# A helical minibinder against internal virion protein A

The starting design is an 89-residue minibinder that lays its first helix against internal virion protein A from Studiervirinae, with support from its third helix. All structures and effects on binding described here are computed, and none has been measured.

Target sequence: MIIRQTMPIDVENFLPHEDDLAEAIAAGVNWKENLMGALGEQTVSLVHNGWVVAIGGNQGDQCWFVTDRCVRYLTNGDKRDFRKAILDYRNKVLKEYPVLWNYVWVGNHNHIRFMESIGATFHQEFTESPRTGERFQLFTITK

Starting design: MSEKEEDRLYTQLAIRLLRLQGRLIRLIDEARAAGSVSPRVRREMRETMRQIEETMERMARVGRKDLPFAKDLLEDARFWYREAERVLS

Predicted starting complex, target first:
Amino acid sequence: MIIRQTMPIDVENFLPHEDDLAEAIAAGVNWKENLMGALGEQTVSLVHNGWVVAIGGNQGDQCWFVTDRCVRYLTNGDKRDFRKAILDYRNKVLKEYPVLWNYVWVGNHNHIRFMESIGATFHQEFTESPRTGERFQLFTITK
Amino acid sequence: MSEKEEDRLYTQLAIRLLRLQGRLIRLIDEARAAGSVSPRVRREMRETMRQIEETMERMARVGRKDLPFAKDLLEDARFWYREAERVLS
């Protein structure tokens, strides 16, 4: 898998996985407008066989990613490579920021489980979407 | 019910509809890969379709379709419902 800077066409073609689309709905946000607004040097696409399988990045110590629906068709070997790519990006950002963080929708169980598998600790610190009332939980990753 | 409570209910129903749609797509994919519809897949598809109908009826009663992505979500759910009907016919 290859990581490269996200291009506008990546967002135009992107089809969010149902979990991540559900999270955007829970947040009360337009996912496409958010991804277009995030374009820049610190926003990257994870590419497998010409397919963008994830878009993500960091804004300082705040790290994030969303997945394309095509991830449901990855082989077990591809999923291992996906996880390795995310770990490598995490380690790159950890060199600059000793503590990484974000909030995850409490209903995005698969994303929470993945984040725990790559070293995230979830805290009893929550924020609420002002539009929907849905709760989001803080995680941190430390070296 | 207050506007905030209606927004929360509609949001929860929209999330449910999206997850039901994802389940339906995976069942359609399974049937197409197998070249036939097994009794298990047929039963699960019909139950998922029934739950989609129920969820969309509840969303219509709440009437908050002005939330982001609601129109596209409903159109996508209807499309996959019709695809499931074709697979089962």

On the binder's first helix, Thr11, Ile15 and Leu18 meet a target helix running from Glu18 to Ala26. Binder Arg8 rests on target Thr132, binder Arg19 reaches target Trp105 and Gly107, and binder Asp29 hydrogen-bonds to target Tyr73. From the third helix, binder Phe69 lies against target Asn30 and Trp31.

Each trial mutates the best binder so far, called the reference, and is compared with it.

## The central helix contact and its flanks

What happens when we change leucine 18 to phenylalanine? The variant ranks worse. Binder Leu18 sits against target Glu18, Leu21 and Ala22, whereas the variant has no reliable placement. There may be too little room for an aromatic ring.

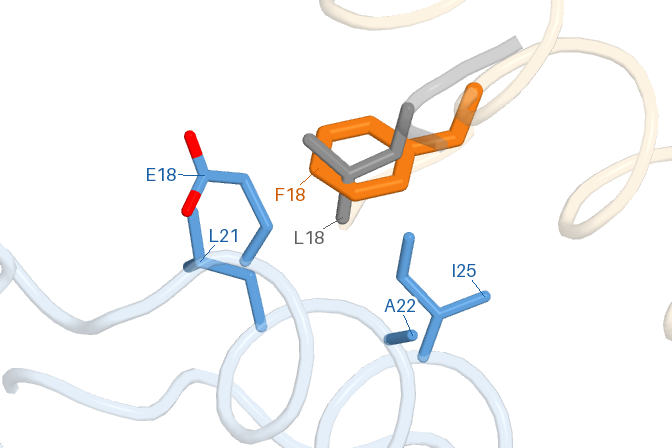
Leucine 18 to phenylalanine, with the old side chain gray, the new one orange, and target Glu18, Leu21, Ala22 and Ile25 blue. Throughout, dashed lines are the polar contacts of just the one model drawn; only those that persist from model to model count as bonds in the text.

Suppose we pair isoleucine 15 to tryptophan with leucine 18 to alanine? Predicted affinity is lower. In the reference, binder Ile15 nestles among target Ala22, Ile25, Ala26 and Trp105. The variant's position is uncertain, and this trial cannot separate the two mutations.

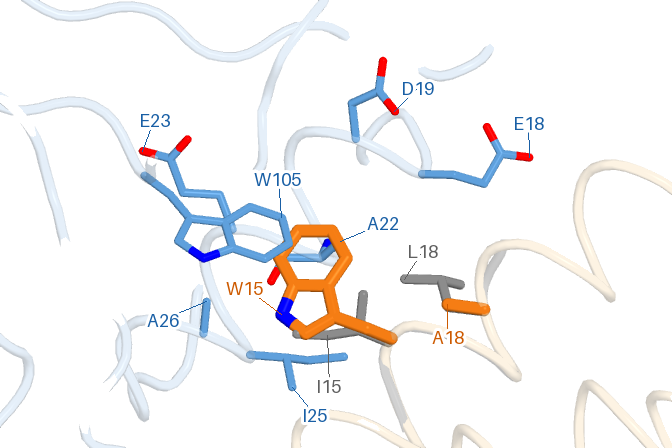
Isoleucine 15 to tryptophan and leucine 18 to alanine, overlaid on the reference pose near target Ala22, Ile25 and Trp105.

What about isoleucine 25 to lysine together with phenylalanine 69 to asparagine? The pair is predicted to weaken binding. Binder Ile25 only grazes target Arg72, while binder Phe69 leans on target Asn30 and Trp31. No dependable pose emerges, and either the added charge or the lost ring could be responsible.

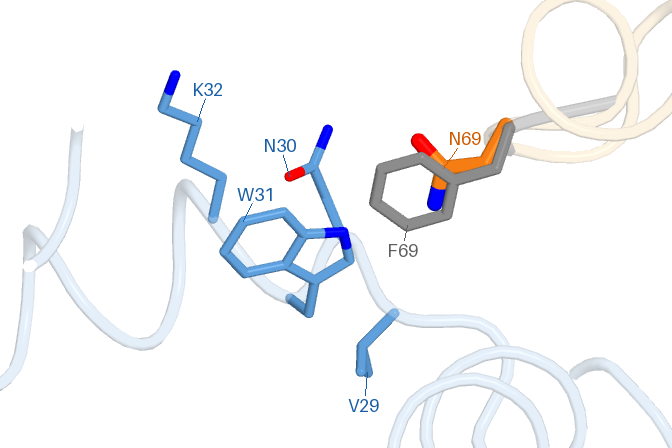
Phenylalanine 69 to asparagine, overlaid on the reference pose near target Asn30 and Trp31.

How does isoleucine 25 to arginine fare alone? It ranks worse. Its contacts cannot be assigned with confidence, but a positive side chain here would plausibly be repelled by the target's nearby Arg69 and Arg72.

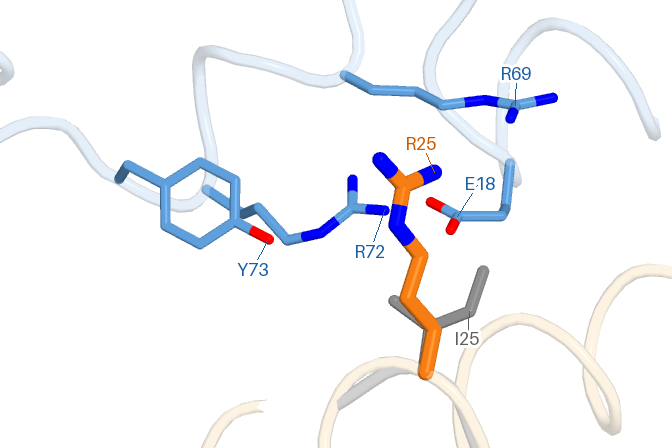
Isoleucine 25 to arginine, overlaid on the reference pose near target Arg69, Arg72 and Tyr73.

And isoleucine 15 to tryptophan by itself? This mutation is predicted to weaken binding, and again the binder finds no clear position. The nonpolar patch beside target Trp105 probably cannot accommodate so large a ring. Tryptophan alone could therefore account for the result of its earlier pairing with alanine.

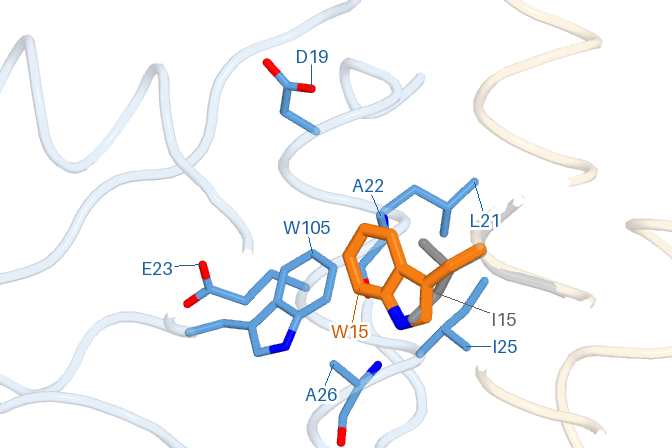
Isoleucine 15 to tryptophan, overlaid on the reference pose near target Ala22, Ile25, Ala26 and Trp105.

## The two ends of the first helix

What follows from glutamine 12 to arginine plus arginine 26 to aspartate? The variant ranks far better and becomes the reference. Binder position 12 only brushes target Glu134, before and after. At binder position 26, an arginine skimming target Glu18 and Arg72 gives way to an aspartate that forms a salt bridge with Arg72. Binder Ile25 also settles against that arginine, while binder Ile15 loses contact with target Ile25. Turning repulsion into attraction is a likely explanation, although neither mutation is tested alone.

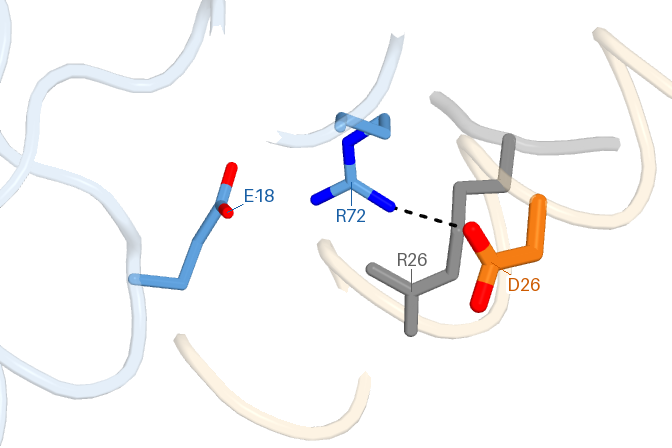
Arginine 26 to aspartate, with target Glu18 and Arg72.

What if we combine aspartate 7 to isoleucine with lysine 65 to glutamate? Predicted affinity is much higher, and both mutations enter the reference. Binder Asp7 has no lasting contact, but Ile7 packs against target Thr132, whose methyl group suits a nonpolar partner. Position 65, in a binder loop, has no steady partner in either form.

The pose also shifts. Binder Ile15 and Leu18 gain target Ile25, and binder Arg19 meets target Glu18. Meanwhile binder Arg8, Ile15 and Arg19 let go of target Thr132, Ala22 and Gly107, respectively. The gain could reflect the new packing, the changed charge or this resettling.

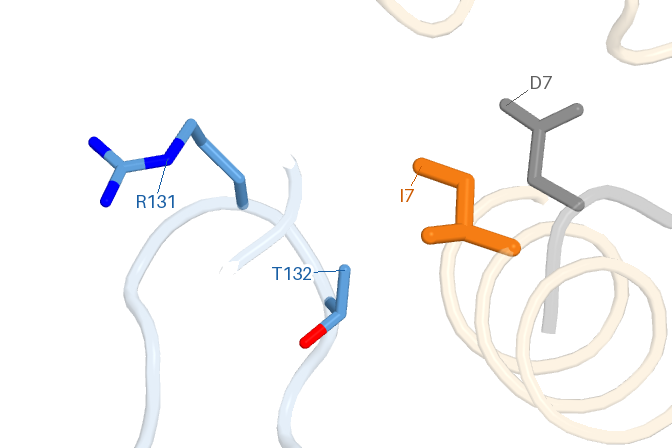
Aspartate 7 to isoleucine, with target Arg131 and Thr132.

## Around target Ile25, and out to the second helix

How does the design respond to isoleucine 15 to tyrosine with phenylalanine 69 to tryptophan? It ranks far worse. In the reference, both binder residues touch target Ile25, and Phe69 also covers target Gly28. The variant cannot be placed reliably. Larger rings may crowd this shared surface, though each one's part is unknown.

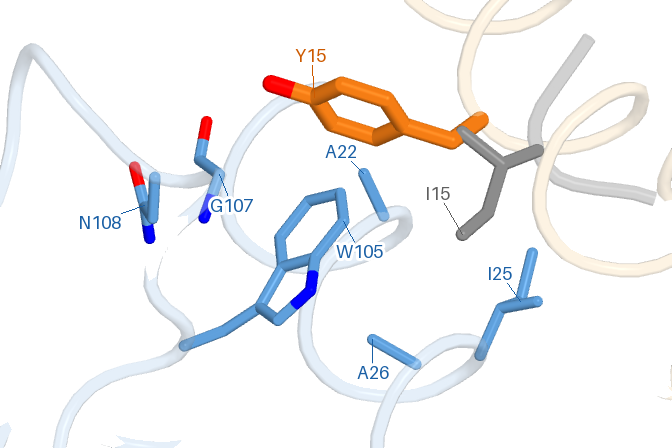
Isoleucine 15 to tyrosine, with target Ile25, Ala26 and Trp105.

What does glutamine 51 to glutamate do? The ranking is about the same, so the reference stays. This position on the binder's second helix makes no stable target contact with either side chain.

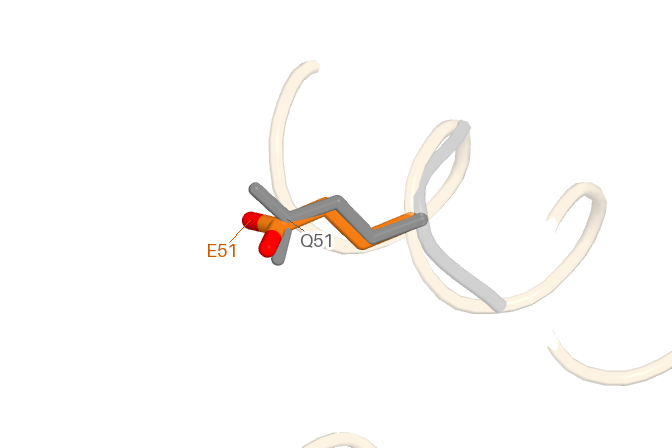
Glutamine 51 to glutamate, with no target residue close enough to be drawn.

Where do threonine 11 to aspartate and alanine 14 to glycine take us? Together they are predicted to weaken binding greatly. Binder Thr11 lies against target Ile25 and Thr132, and binder Ala14 just reaches that same isoleucine. Without a trustworthy pose for the variant, we can only infer a cause: burying a charge is costly, and glycine tends to destabilize a helix.

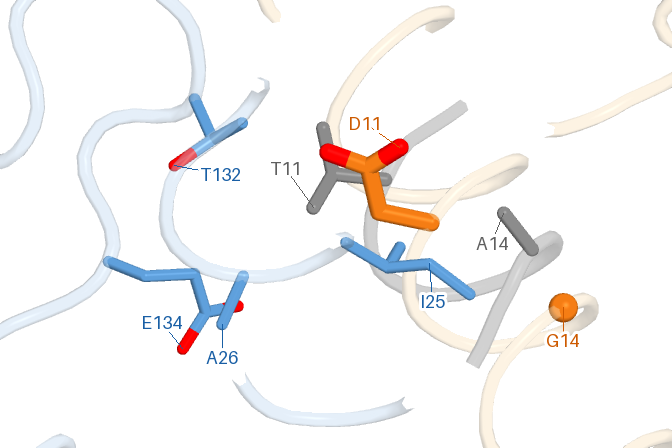
Threonine 11 to aspartate and alanine 14 to glycine, with target Ile25, Ala26 and Thr132.

What would you expect from leucine 18 to lysine? Predicted affinity is far lower. Binder Leu18 now contacts target Glu18, Leu21, Ala22 and Ile25. Lysine could in principle pair with the glutamate, but no convincing pose appears. A long, charged side chain seems ill suited to this close, mostly nonpolar site.

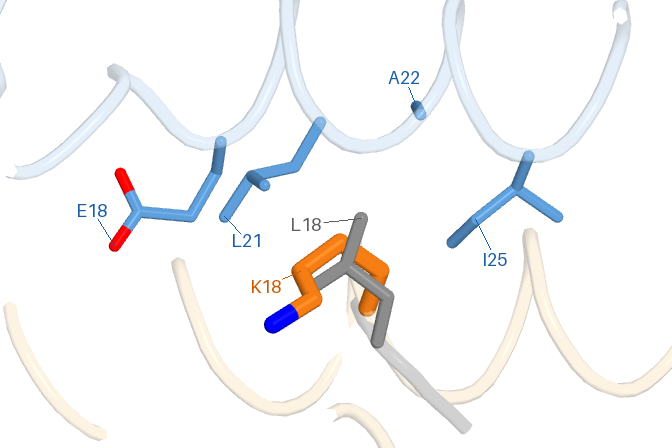
Leucine 18 to lysine, with target Glu18, Leu21, Ala22 and Ile25.

## The edge near target Thr132 and Glu134

What comes of arginine 8 to histidine alongside arginine 12 to glutamate? Predicted affinity hardly moves, and the reference is kept. Binder Arg8 and Arg12 form salt bridges with target Glu128 and Glu134, respectively. Both bridges go, and binder Glu12 puts a like charge near target Glu134. However, binder His8 packs against and hydrogen-bonds to Glu134, and binder Thr11 also reaches it, which may compensate.

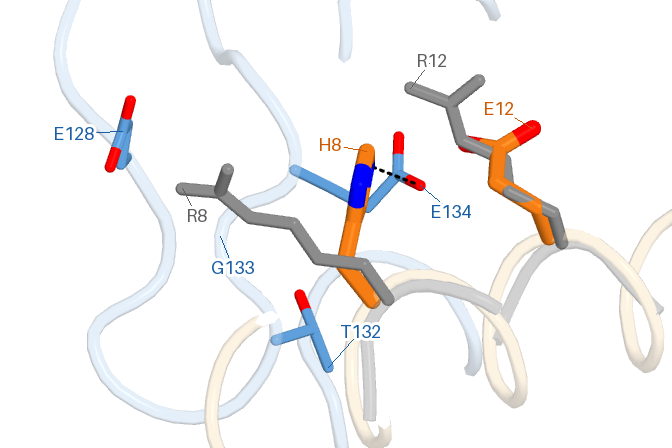
Arginine 8 to histidine and arginine 12 to glutamate, with target Glu128 and Glu134.

How about isoleucine 7 to threonine with arginine 12 to lysine? The variant ranks roughly level and is not carried forward. Binder Lys12 preserves the salt bridge to target Glu134, while binder Thr7 only skims target Arg131 and Thr132. Firm packing by Ile7 appears dispensable in this combination.

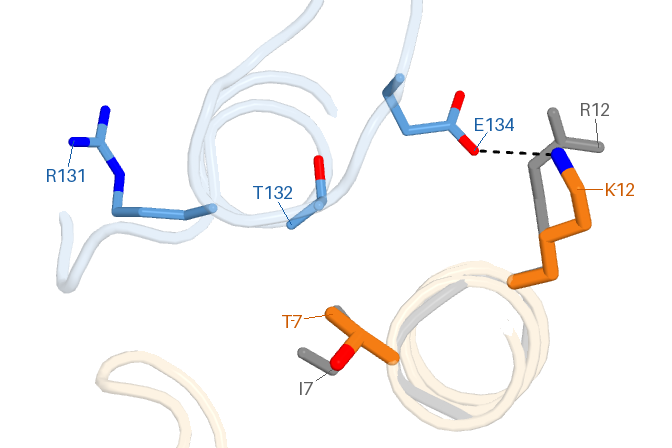
Isoleucine 7 to threonine and arginine 12 to lysine, with target Arg131, Thr132 and Glu134.

## From the flanks to the center

What is the effect of isoleucine 25 to tyrosine? Predicted binding is essentially unchanged, and the reference stands. In the current pose, neither side chain at binder position 25 holds a target contact, which may be why an uncharged ring is tolerated.

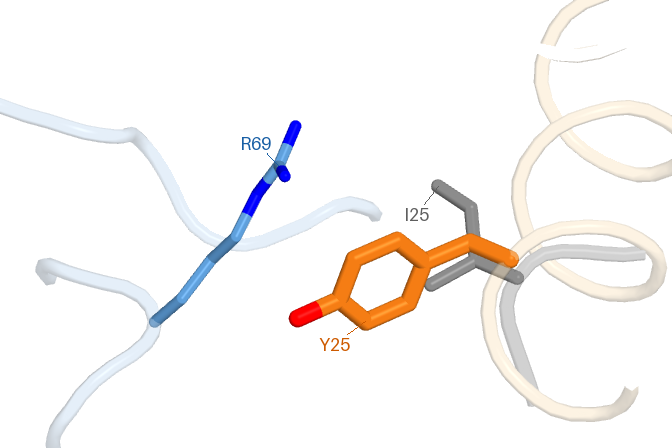
Isoleucine 25 to tyrosine, with target Arg69.

What if we change phenylalanine 69 to isoleucine? The design ranks far worse. Binder Ile69 keeps target Ile25 but loses Gly28. Nearby, binder Pro68 comes away from target Gly28 and Val29, and binder Asp72 loses its hydrogen bond to target Asn30. A new hydrogen bond from binder Arg8 to the backbone of target Gly133 apparently cannot offset this. The flat ring seems to seat this part of the binder on the target loop in a way that a branched side chain cannot.

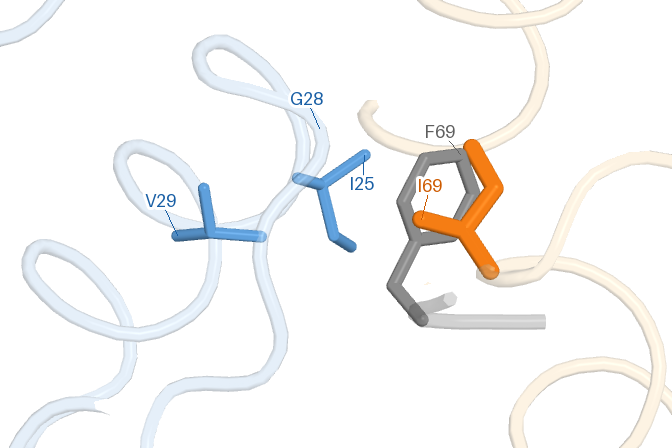
Phenylalanine 69 to isoleucine, with target Ile25, Gly28 and Val29.

And how does leucine 18 to alanine do alone? It is predicted to strengthen binding and joins the reference. Of leucine's target partners, alanine retains only Leu21. Yet binder Ala14 gains target Ile25, binder Ile15 regains target Ala22, and binder Ile25 meets target Arg69. The smaller side chain may let the helices sit closer, outweighing the loss of binder Arg19's salt bridges to target Glu18 and Asp19. Alanine ranks worse when paired with Trp15 in the starting design, which shows why a combination is a poor guide to its parts.

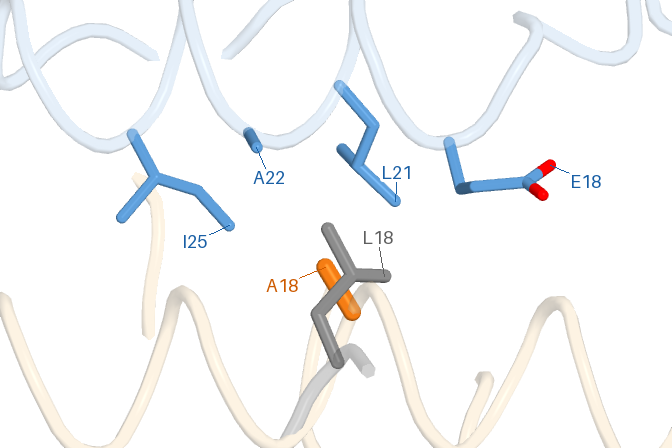
Leucine 18 to alanine, with target Glu18, Leu21, Ala22 and Ile25.

## The whole interface

This variant is the best overall, ranking far better than the start, with a confidently predicted interface. It carries aspartate 7 to isoleucine, glutamine 12 to arginine, leucine 18 to alanine, arginine 26 to aspartate and lysine 65 to glutamate.

Final design: MSEKEEIRLYTRLAIRLARLQGRLIDLIDEARAAGSVSPRVRREMRETMRQIEETMERMARVGREDLPFAKDLLEDARFWYREAERVLS

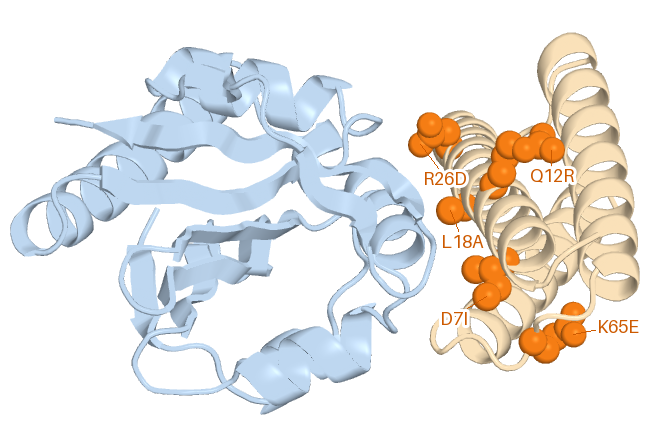
The final complex, with the target pale blue, the binder pale orange and side chains that differ from the start as orange spheres.

The predictions favor a compact, uncharged face against the target helix around Ile25: binder Thr11, Ala14 and Ile15, with a small alanine at 18. Beside it, they favor phenylalanine at binder position 69, with Pro68 and Asp72 engaging the target loop and Leu73 resting on target Ile25. Near the target's basic patch they favor acidic side chains, as binder Asp26 pairs with target Arg69 and Arg72 despite nearby target Glu18, and binder Asp29 hydrogen-bonds to target Tyr73. Binder positions 7, 8, 12 and 51 appear more forgiving.

On the binder, the predictions disfavor large rings at 15, phenylalanine or lysine at 18, positive charge at 25, aspartate at 11 combined with glycine at 14, and giving up the phenylalanine at 69.